Student: The target is a bacterial acyl-CoA thioesterase: MKYYSRHCVKPGDLNPAQRLFGGQLLAWIDEEAAIFAGCQMGTPMLVTKLMSEIDFISPACCGDVVEFGFEVVGIGQSSLTVHCEVRNKQTQQLIVQVEQIVFVALDANGKPTPHTKAGMSLEQARRATKRNREVRERRLAG

The starting minibinder is: SPQEEELRQVTLFVIELLKKYLKAPYSKKIEKEIPVIEEIIEMLAEDPMANPYLVEDAKSLLRKAKKKFGLDN

The predicted pose of the binder on its target:
């Protein structure tokens, strides 16, 4: 698990119990996870389809620094599944875990589109590379 | 260009596959696939439409994988 980003918990981020508001934390998770997934899929054109089971393990308080960790756990044709862990930076105590967050890559018309990790096999990669070589060799011969 | 993008996607696929294998234990599947991966990288290295920086990353990962699994010459 690698931690990619950090947010400081400010007074404006708190609920009435003086703890980080869960809605604010989920908004940070969705934004940071989308950035991570976009880098993995090679496109910023994506939507959040699903957040799975969310486990709020421990609170965060004003002045805490929270860090966001992500890992790819599934690859679909037009989708990417990410596991998320958020921890306190100073104590390394786990704050929240999101088992799976599913993102779907979109084309210019807003419809699901295959991303570069989806559906490619080693044989497809080999054929594509050979095809480009053959096209280049025909062009030089002609 | 479509050709540049296709070769970029192939190179990224090979990079991610090698990263996966560097975290995995030996298997006959990995042993059989490493020579195919090497062939792809060699063809990419010869193609002027391929990204030379990504191809160098793929070459580095291939060397590490071959060493890890005892497949280097």
């Amino acid at each position: 698990m690698k931690y990619y980003s950090r947010h400081c918990v400010k007074p404006g981020d708190l609920n009435p119990a003086q703890r980080l508001f869960g809605g604010q934390l989920l908004a940070w998770i969705d934004e940071e996870a989308a950035i991570f997934a976009g880098c993995q899929m090679g496109t910023p054109m994506l939507v959040t389809k699903l957040m799975s089971e969310i486990d709020f393990i421990s609170p965060a308080c004003c002045g805490d620094v929270v860090e966001f960790g992500f890992e790819v756990v599934g690859i679909g044709q037009s989708s990417l599944t990410v596991h998320c862990e958020v921890r306190n930076k100073q104590t390394q105590q786990l704050i929240v875990q999101v088992e799976q967050i599913v993102f779907v890559a979109l084309d210019a018309n807003g419809k699901p589109t295959p991303h570069t990790k989806a559906g490619m096999s080693l044989e497809q990669a080999r054929r594509a590379t050979k095809r480009n070589r053959e096209v280049r060799e025909r062009r030089l011969a002609g | 260009s479509p050709q540049e993008e296709e070769l970029r996607q192939v190179t990224l696929f090979v990079i991610e596959l090698l990263k996966k294998y560097l975290k995995a234990p030996y298997s006959k599947k990995i042993e059989k696939e490493i020579p195919v991966i090497e062939e792809i990288i060699e063809m990419l290295a010869e193609d002027p439409m391929a990204n030379p920086y990504l191809v160098e990353d793929a070459k580095s990962l291939l060397r590490k994988a071959k060493k890890k699994f005892g497949l280097d010459n």

Where do they meet?

Tutor: Mainly along a target helix. Binder V10, F13, V36, I37 and I40 form a hydrophobic patch against target M120, L122 and A125, while binder E6, E39 and D47 pair with target R131, R126 and R136. All structures and binding outcomes here are computed, not measured. Each mutant is built on, and compared with, the incumbent, the best binder so far.

Student: What does E6→D/F13→Y do?

Tutor: It is predicted to weaken binding, and the model cannot place it reliably. D6 may be too short for E6's links to target R131 and N132, and Y13 adds a hydroxyl beside target M120 and L122. Either could matter.

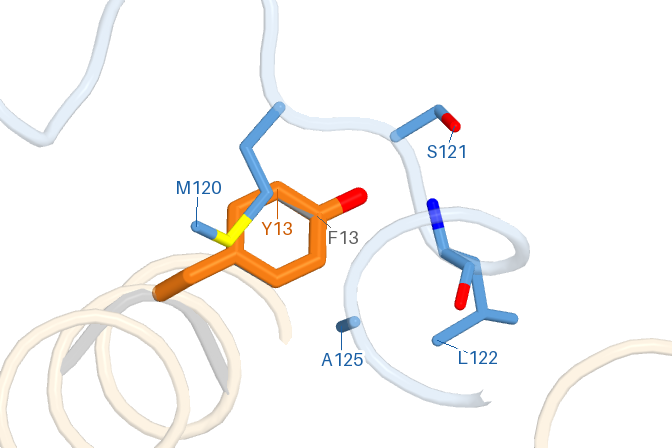
F13→Y overlaid near target M120, L122 and A125, with the old side chain gray, the new orange and target residues blue. Dashes in these pictures mark polar contacts in a single prediction; the description keeps to bonds found in a majority of the models.

Student: And V36→S/E39→Y?

Tutor: That mutant ranks worse, with an uncertain pose. Serine offers target L122 less nonpolar surface than valine, and tyrosine cannot keep the salt bridge to target R126.

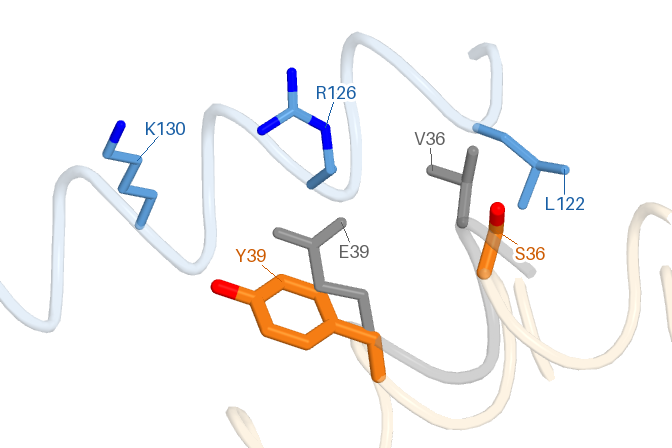
V36→S/E39→Y with target L122, R126 and K130.

Student: How about E6→R/E39→A/I40→K/M43→E?

Tutor: It is expected to be a weaker binder, again without a dependable pose. The acids facing target R131 and R126 are gone, and charges replace I40 and M43, which packed along the target helix. That basic surface probably disfavors added positive charge.

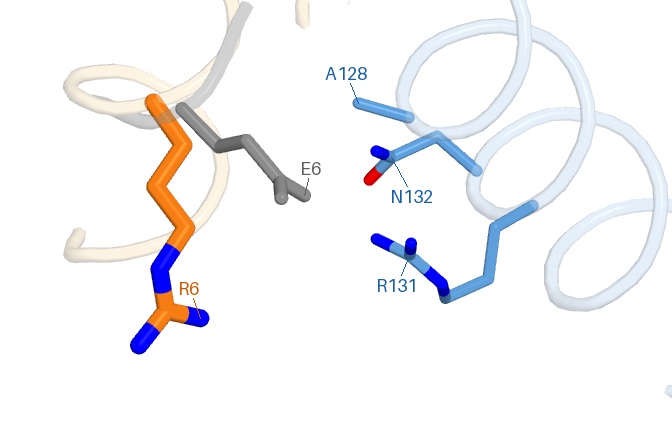
E6→R overlaid near target A128, R131 and N132.

Student: What about Q3→E/D57→F?

Tutor: This is predicted to bind far more tightly and becomes the incumbent. Q3 only grazed target N132, whereas E3 forms a salt bridge with R139. D57 had no lasting partner, whereas F57 lies on the target strand from V72 to I75. Binder R8 and Q9 also gain hydrogen bonds to the target backbone. The interface broadens, though the credit cannot be divided.

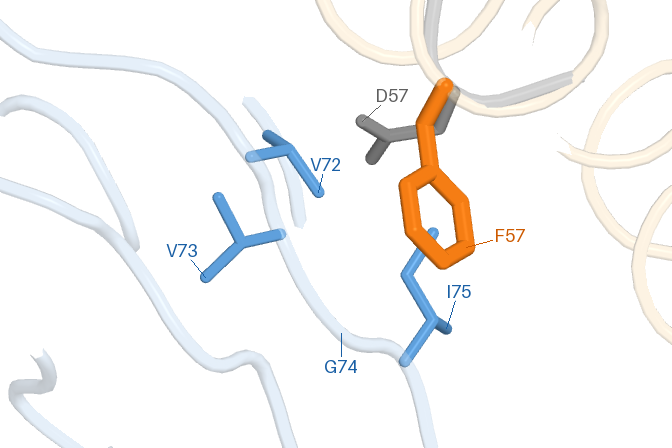
D57→F against target V72, V73, G74 and I75.

Student: Then E3→Y/M43→S?

Tutor: It ranks far worse, and its placement is unreliable. Y3 lacks the charge to pair with target R139, and serine is probably too short to cover target T129, K130 and R133 as methionine does.

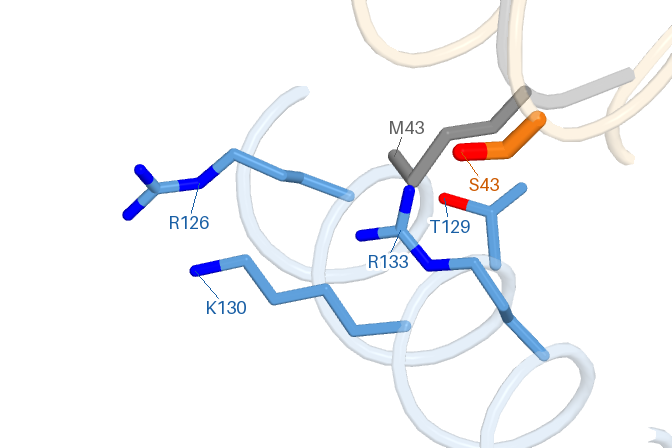
M43→S with target R126, T129, K130 and R133.

Student: What does Y53→D do alone?

Tutor: It is predicted to weaken binding sharply, leaving no trustworthy pose. Y53 rests against target F36 and Q40, so losing its ring may matter in this background.

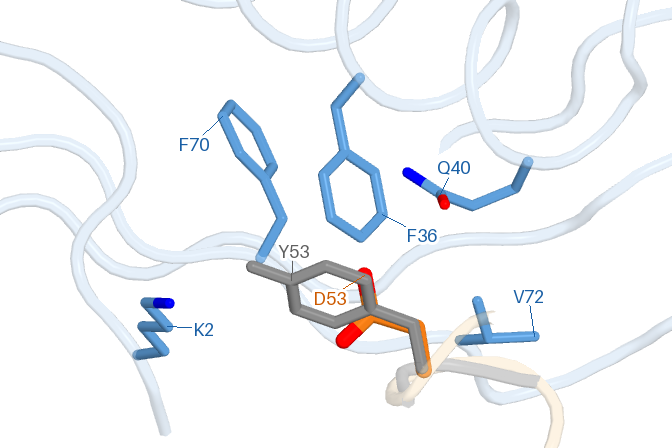
Y53→D overlaid near target F36, Q40 and V72.

Student: And E3→Y/E6→F/L12→Y/Y53→W?

Tutor: Expect a much weaker binder, with no settled pose. Aromatics replace the acids paired with target R139 and R131. The larger side chains at 12 and 53 might also fit poorly beside target I75 and F36, respectively.

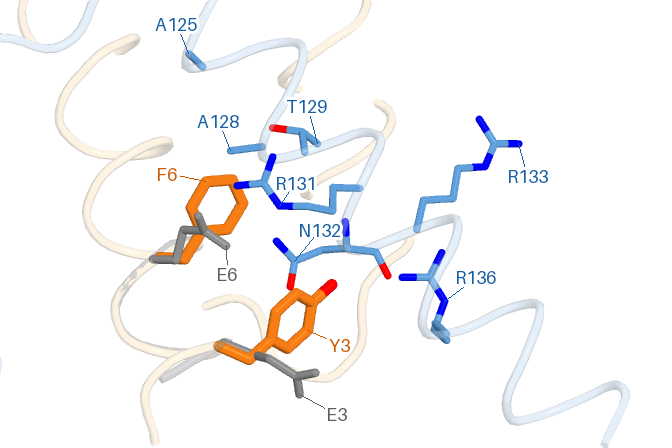
E3→Y/E6→F overlaid near target R131, N132 and R136.

Student: How does L7→N/F13→Y/N51→T/F57→V fare?

Tutor: It ranks far worse. N7 trades packing on target N132 for a hydrogen bond, and Y13 keeps its packing while bonding to target L122's backbone. But T51 loses the hydrogen bond to target Q40, V57 leaves the strand, and binder R8 and Q9 each lose a backbone bond. Those losses plausibly outweigh the gains.

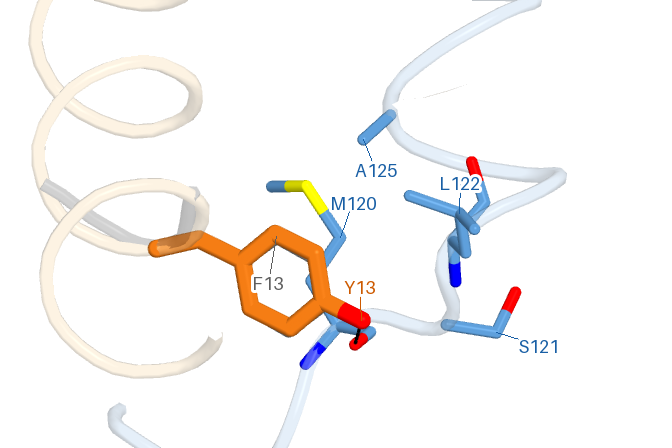
F13→Y with target M120, S121, L122 and A125.

Student: What about K19→Q?

Tutor: This substitution is predicted to strengthen binding and is carried forward. Both residues hydrogen-bond to target I75's backbone, and binder L54 now touches target V72. A neutral amide may suit that spot better, but the contacts explain little.

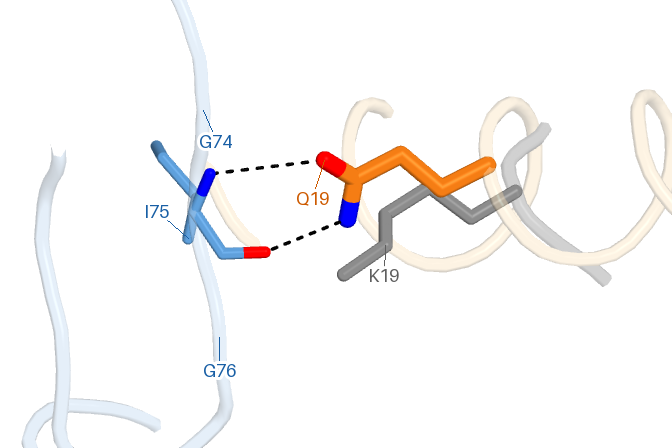
K19→Q beside target G74, I75 and G76.

Student: And E3→R/F13→W/M43→H/L44→F?

Tutor: The mutant is predicted to bind more weakly. R3, W13 and H43 gain hydrogen bonds to target N132, M120 and R133, respectively, and F44 still meets T129. However, binder I37 leaves target L122, L54 leaves target Q40, and D47 loses its salt bridge to R136. Extra bulk may disturb the fit.

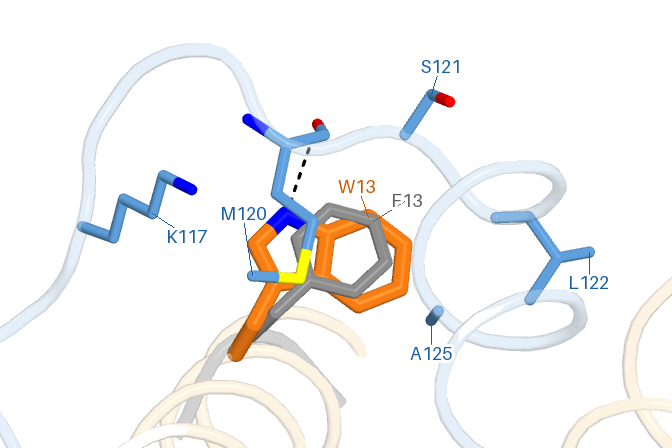
F13→W with target K117, M120, L122 and A125.

Student: What happens with E3→Q/L7→M/V10→A/L12→H?

Tutor: It ranks far worse and cannot be positioned with confidence. Alanine probably underfills V10's space against target M120 and A125, and histidine brings polarity beside target I75. The changes near target N132, at 3 and 7, could contribute too.

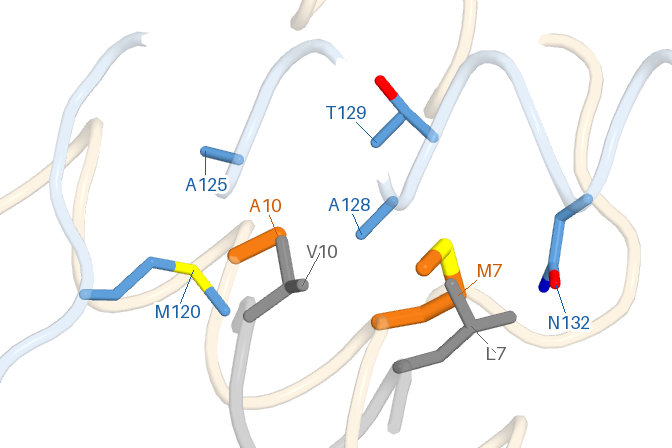
L7→M/V10→A with target M120, A125 and N132.

Student: Take Q9→M/L12→Y/L17→M/N51→T.

Tutor: Predicted binding is much weaker. M9 packs but cannot reproduce Q9's hydrogen bonds to the backbone of target H115 and K117, and T51 merely brushes target Q40. Y12 bonds to the target backbone at Q40 and M41, while binder R8 loses its bond to M41. M17's added packing on target L122 apparently cannot compensate.

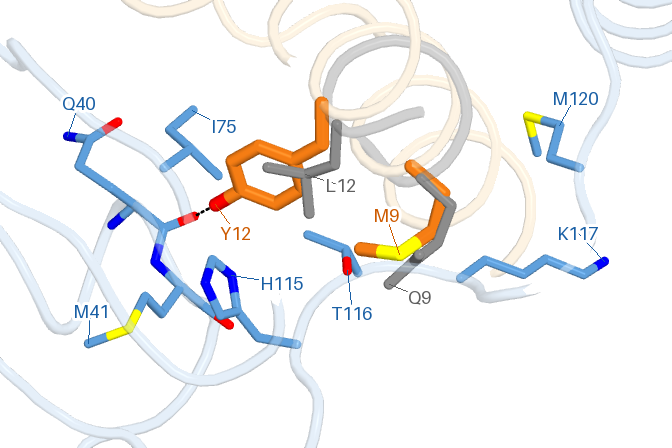
Q9→M/L12→Y with target Q40, M41, I75, H115 and K117.

Student: And L7→F/E33→R?

Tutor: It is expected to be a far weaker binder. F7 reaches target T129 as well as N132, and R33 still touches L122, while binder P48 leaves target R136. The contacts hardly explain so large a drop, though added positive charge near a basic helix is a possible cause.

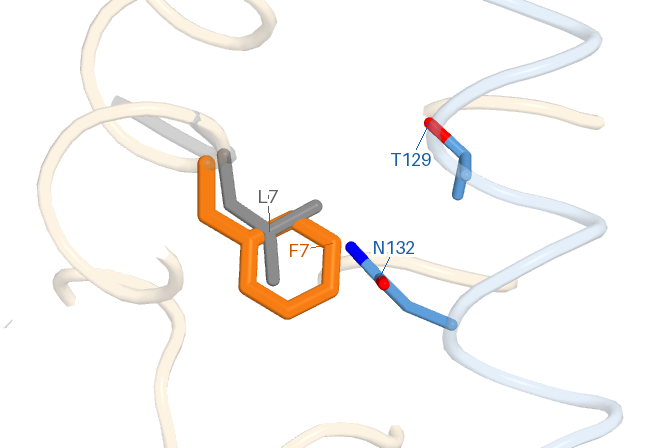
L7→F with target T129 and N132.

Student: What about E33→D?

Tutor: Predicted binding is essentially unchanged, so the incumbent stays. D33 keeps both the charge and the contact with target L122, suggesting that the acid's length matters little.

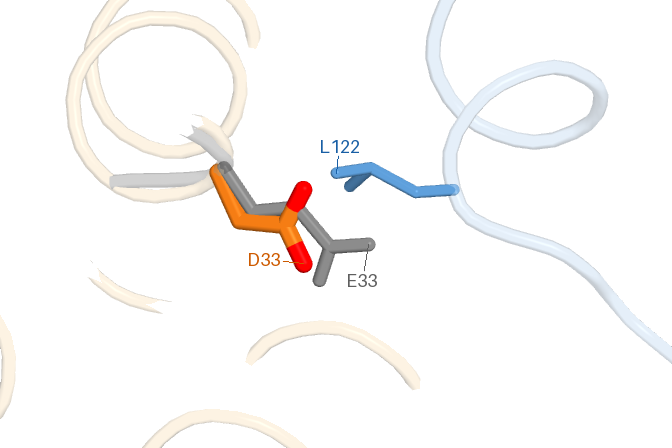
E33→D beside target L122.

Student: How about E6→N/Q19→Y/V36→D/I40→N?

Tutor: That ranks much worse. N6 loses the links to target R131 and N132, D36 scarcely reaches L122, and N40 gives up A125 for a hydrogen bond to T129. Y19 keeps the bond to target I75. The lost salt bridge and thinner hydrophobic patch are likely costs.

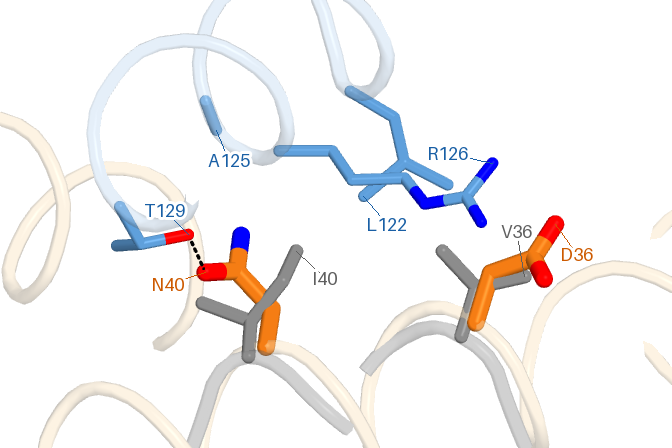
V36→D/I40→N with target L122, A125, R126 and T129.

Student: And L12→F/F13→Y/L54→Y/F57→V?

Tutor: It is predicted to bind far more weakly. F12 loses target T116 and V57 again leaves the strand, although Y13 and Y54 add hydrogen bonds to target L122 and Q40. Binder R8 and N51 lose theirs. Both mutants with V57 also carry Y13, so the blame is not isolated.

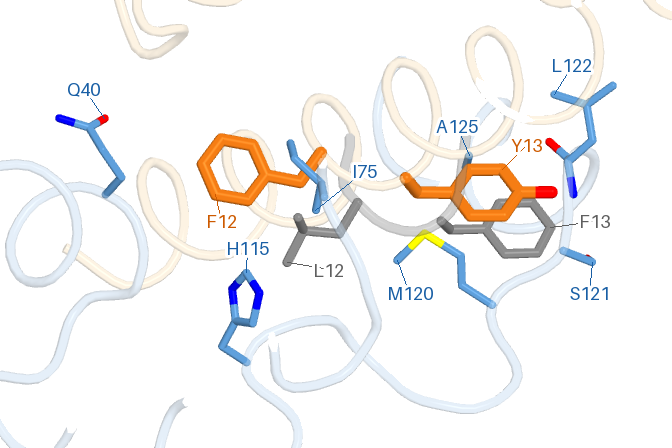
L12→F/F13→Y with target I75, H115, M120 and L122.

Student: What does L7→N/L12→I/E16→Q/Y53→D give?

Tutor: A stronger predicted binder, which becomes the incumbent. N7 hydrogen-bonds to target N132, I12 retains leucine's partners, and Q16 bonds to target G76's backbone, where E16 bonded to T116. D53 still touches target F36 and Q40 and adds a hydrogen bond to Y4. Since Y53→D alone ranked far worse earlier, its effect seems to depend on the surrounding residues.

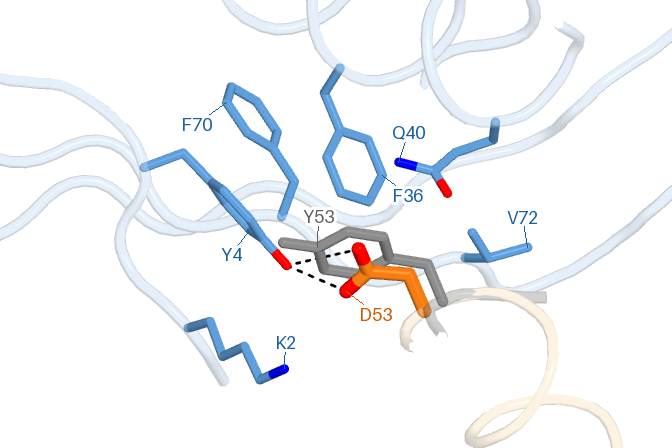
Y53→D with target Y4, F36 and Q40.

Student: And Q19→K?

Tutor: This reversal is predicted to weaken binding greatly. K19 loses the backbone bond to target I75, binder I12 slips off I75, and binder R8 and Q9 lose packing. Lysine made that bond in an earlier background, but glutamine ranks better in both comparisons.

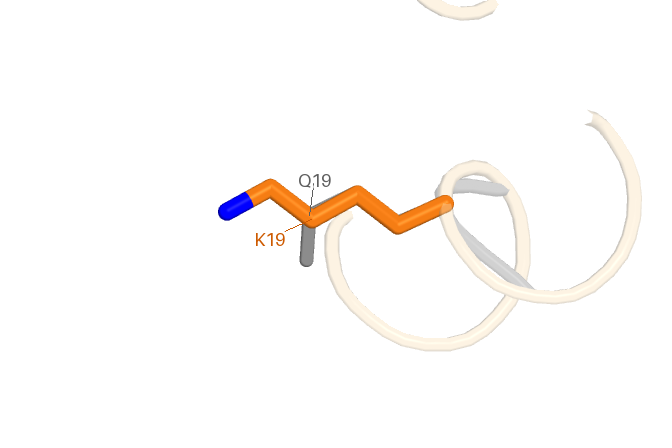
Q19→K, with no target residue near enough to draw.

Student: Which design comes out best?

Tutor: The one carrying Q3→E/L7→N/L12→I/E16→Q/K19→Q/Y53→D/D57→F, which ranks far better than the start and has a confidently modelled interface: SPEEEENRQVTIFVIQLLQKYLKAPYSKKIEKEIPVIEEIIEMLAEDPMANPDLVEFAKSLLRKAKKKFGLDN

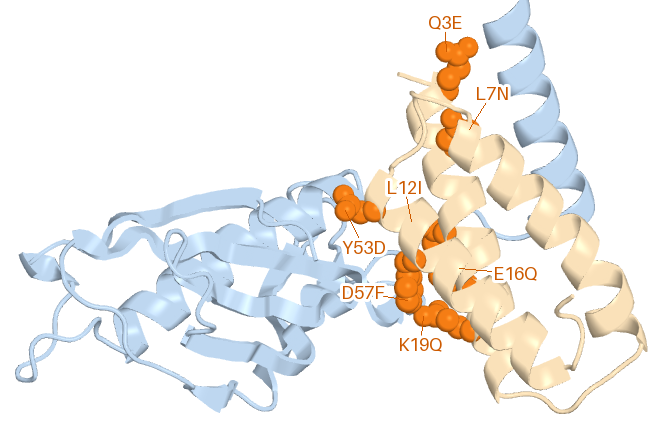
The final complex, target pale blue and binder pale orange, with side chains changed from the start as orange spheres.

Student: So what does this target want?

Tutor: The predictions favor a binder that covers both the target's helix and its neighboring strand and loops. Along the helix, they favor nonpolar V10, F13, V36, I37, I40 and M43 against target M120 through R133, bordered by acids at binder 3, 6, 39 and 47 for target R139, R131, R126 and R136.

Beyond the helix, they favor an aromatic at binder 57 for target V72 to G74, and leucine or isoleucine at 12 for target I75. Binder R8, Q9, Q16 and Q19 supply hydrogen bonds to the target backbone, and N51 one to target Q40. Position 33 accepts either acid, while aspartate at 53 depends on context.

They disfavor lysine at 19, added positive charge facing the helix, small or polar replacements in the hydrophobic patch, and larger rings at 12 or 13. Only positions 19, 33 and 53 are changed singly, so the other preferences are inferred from contacts and combined substitutions.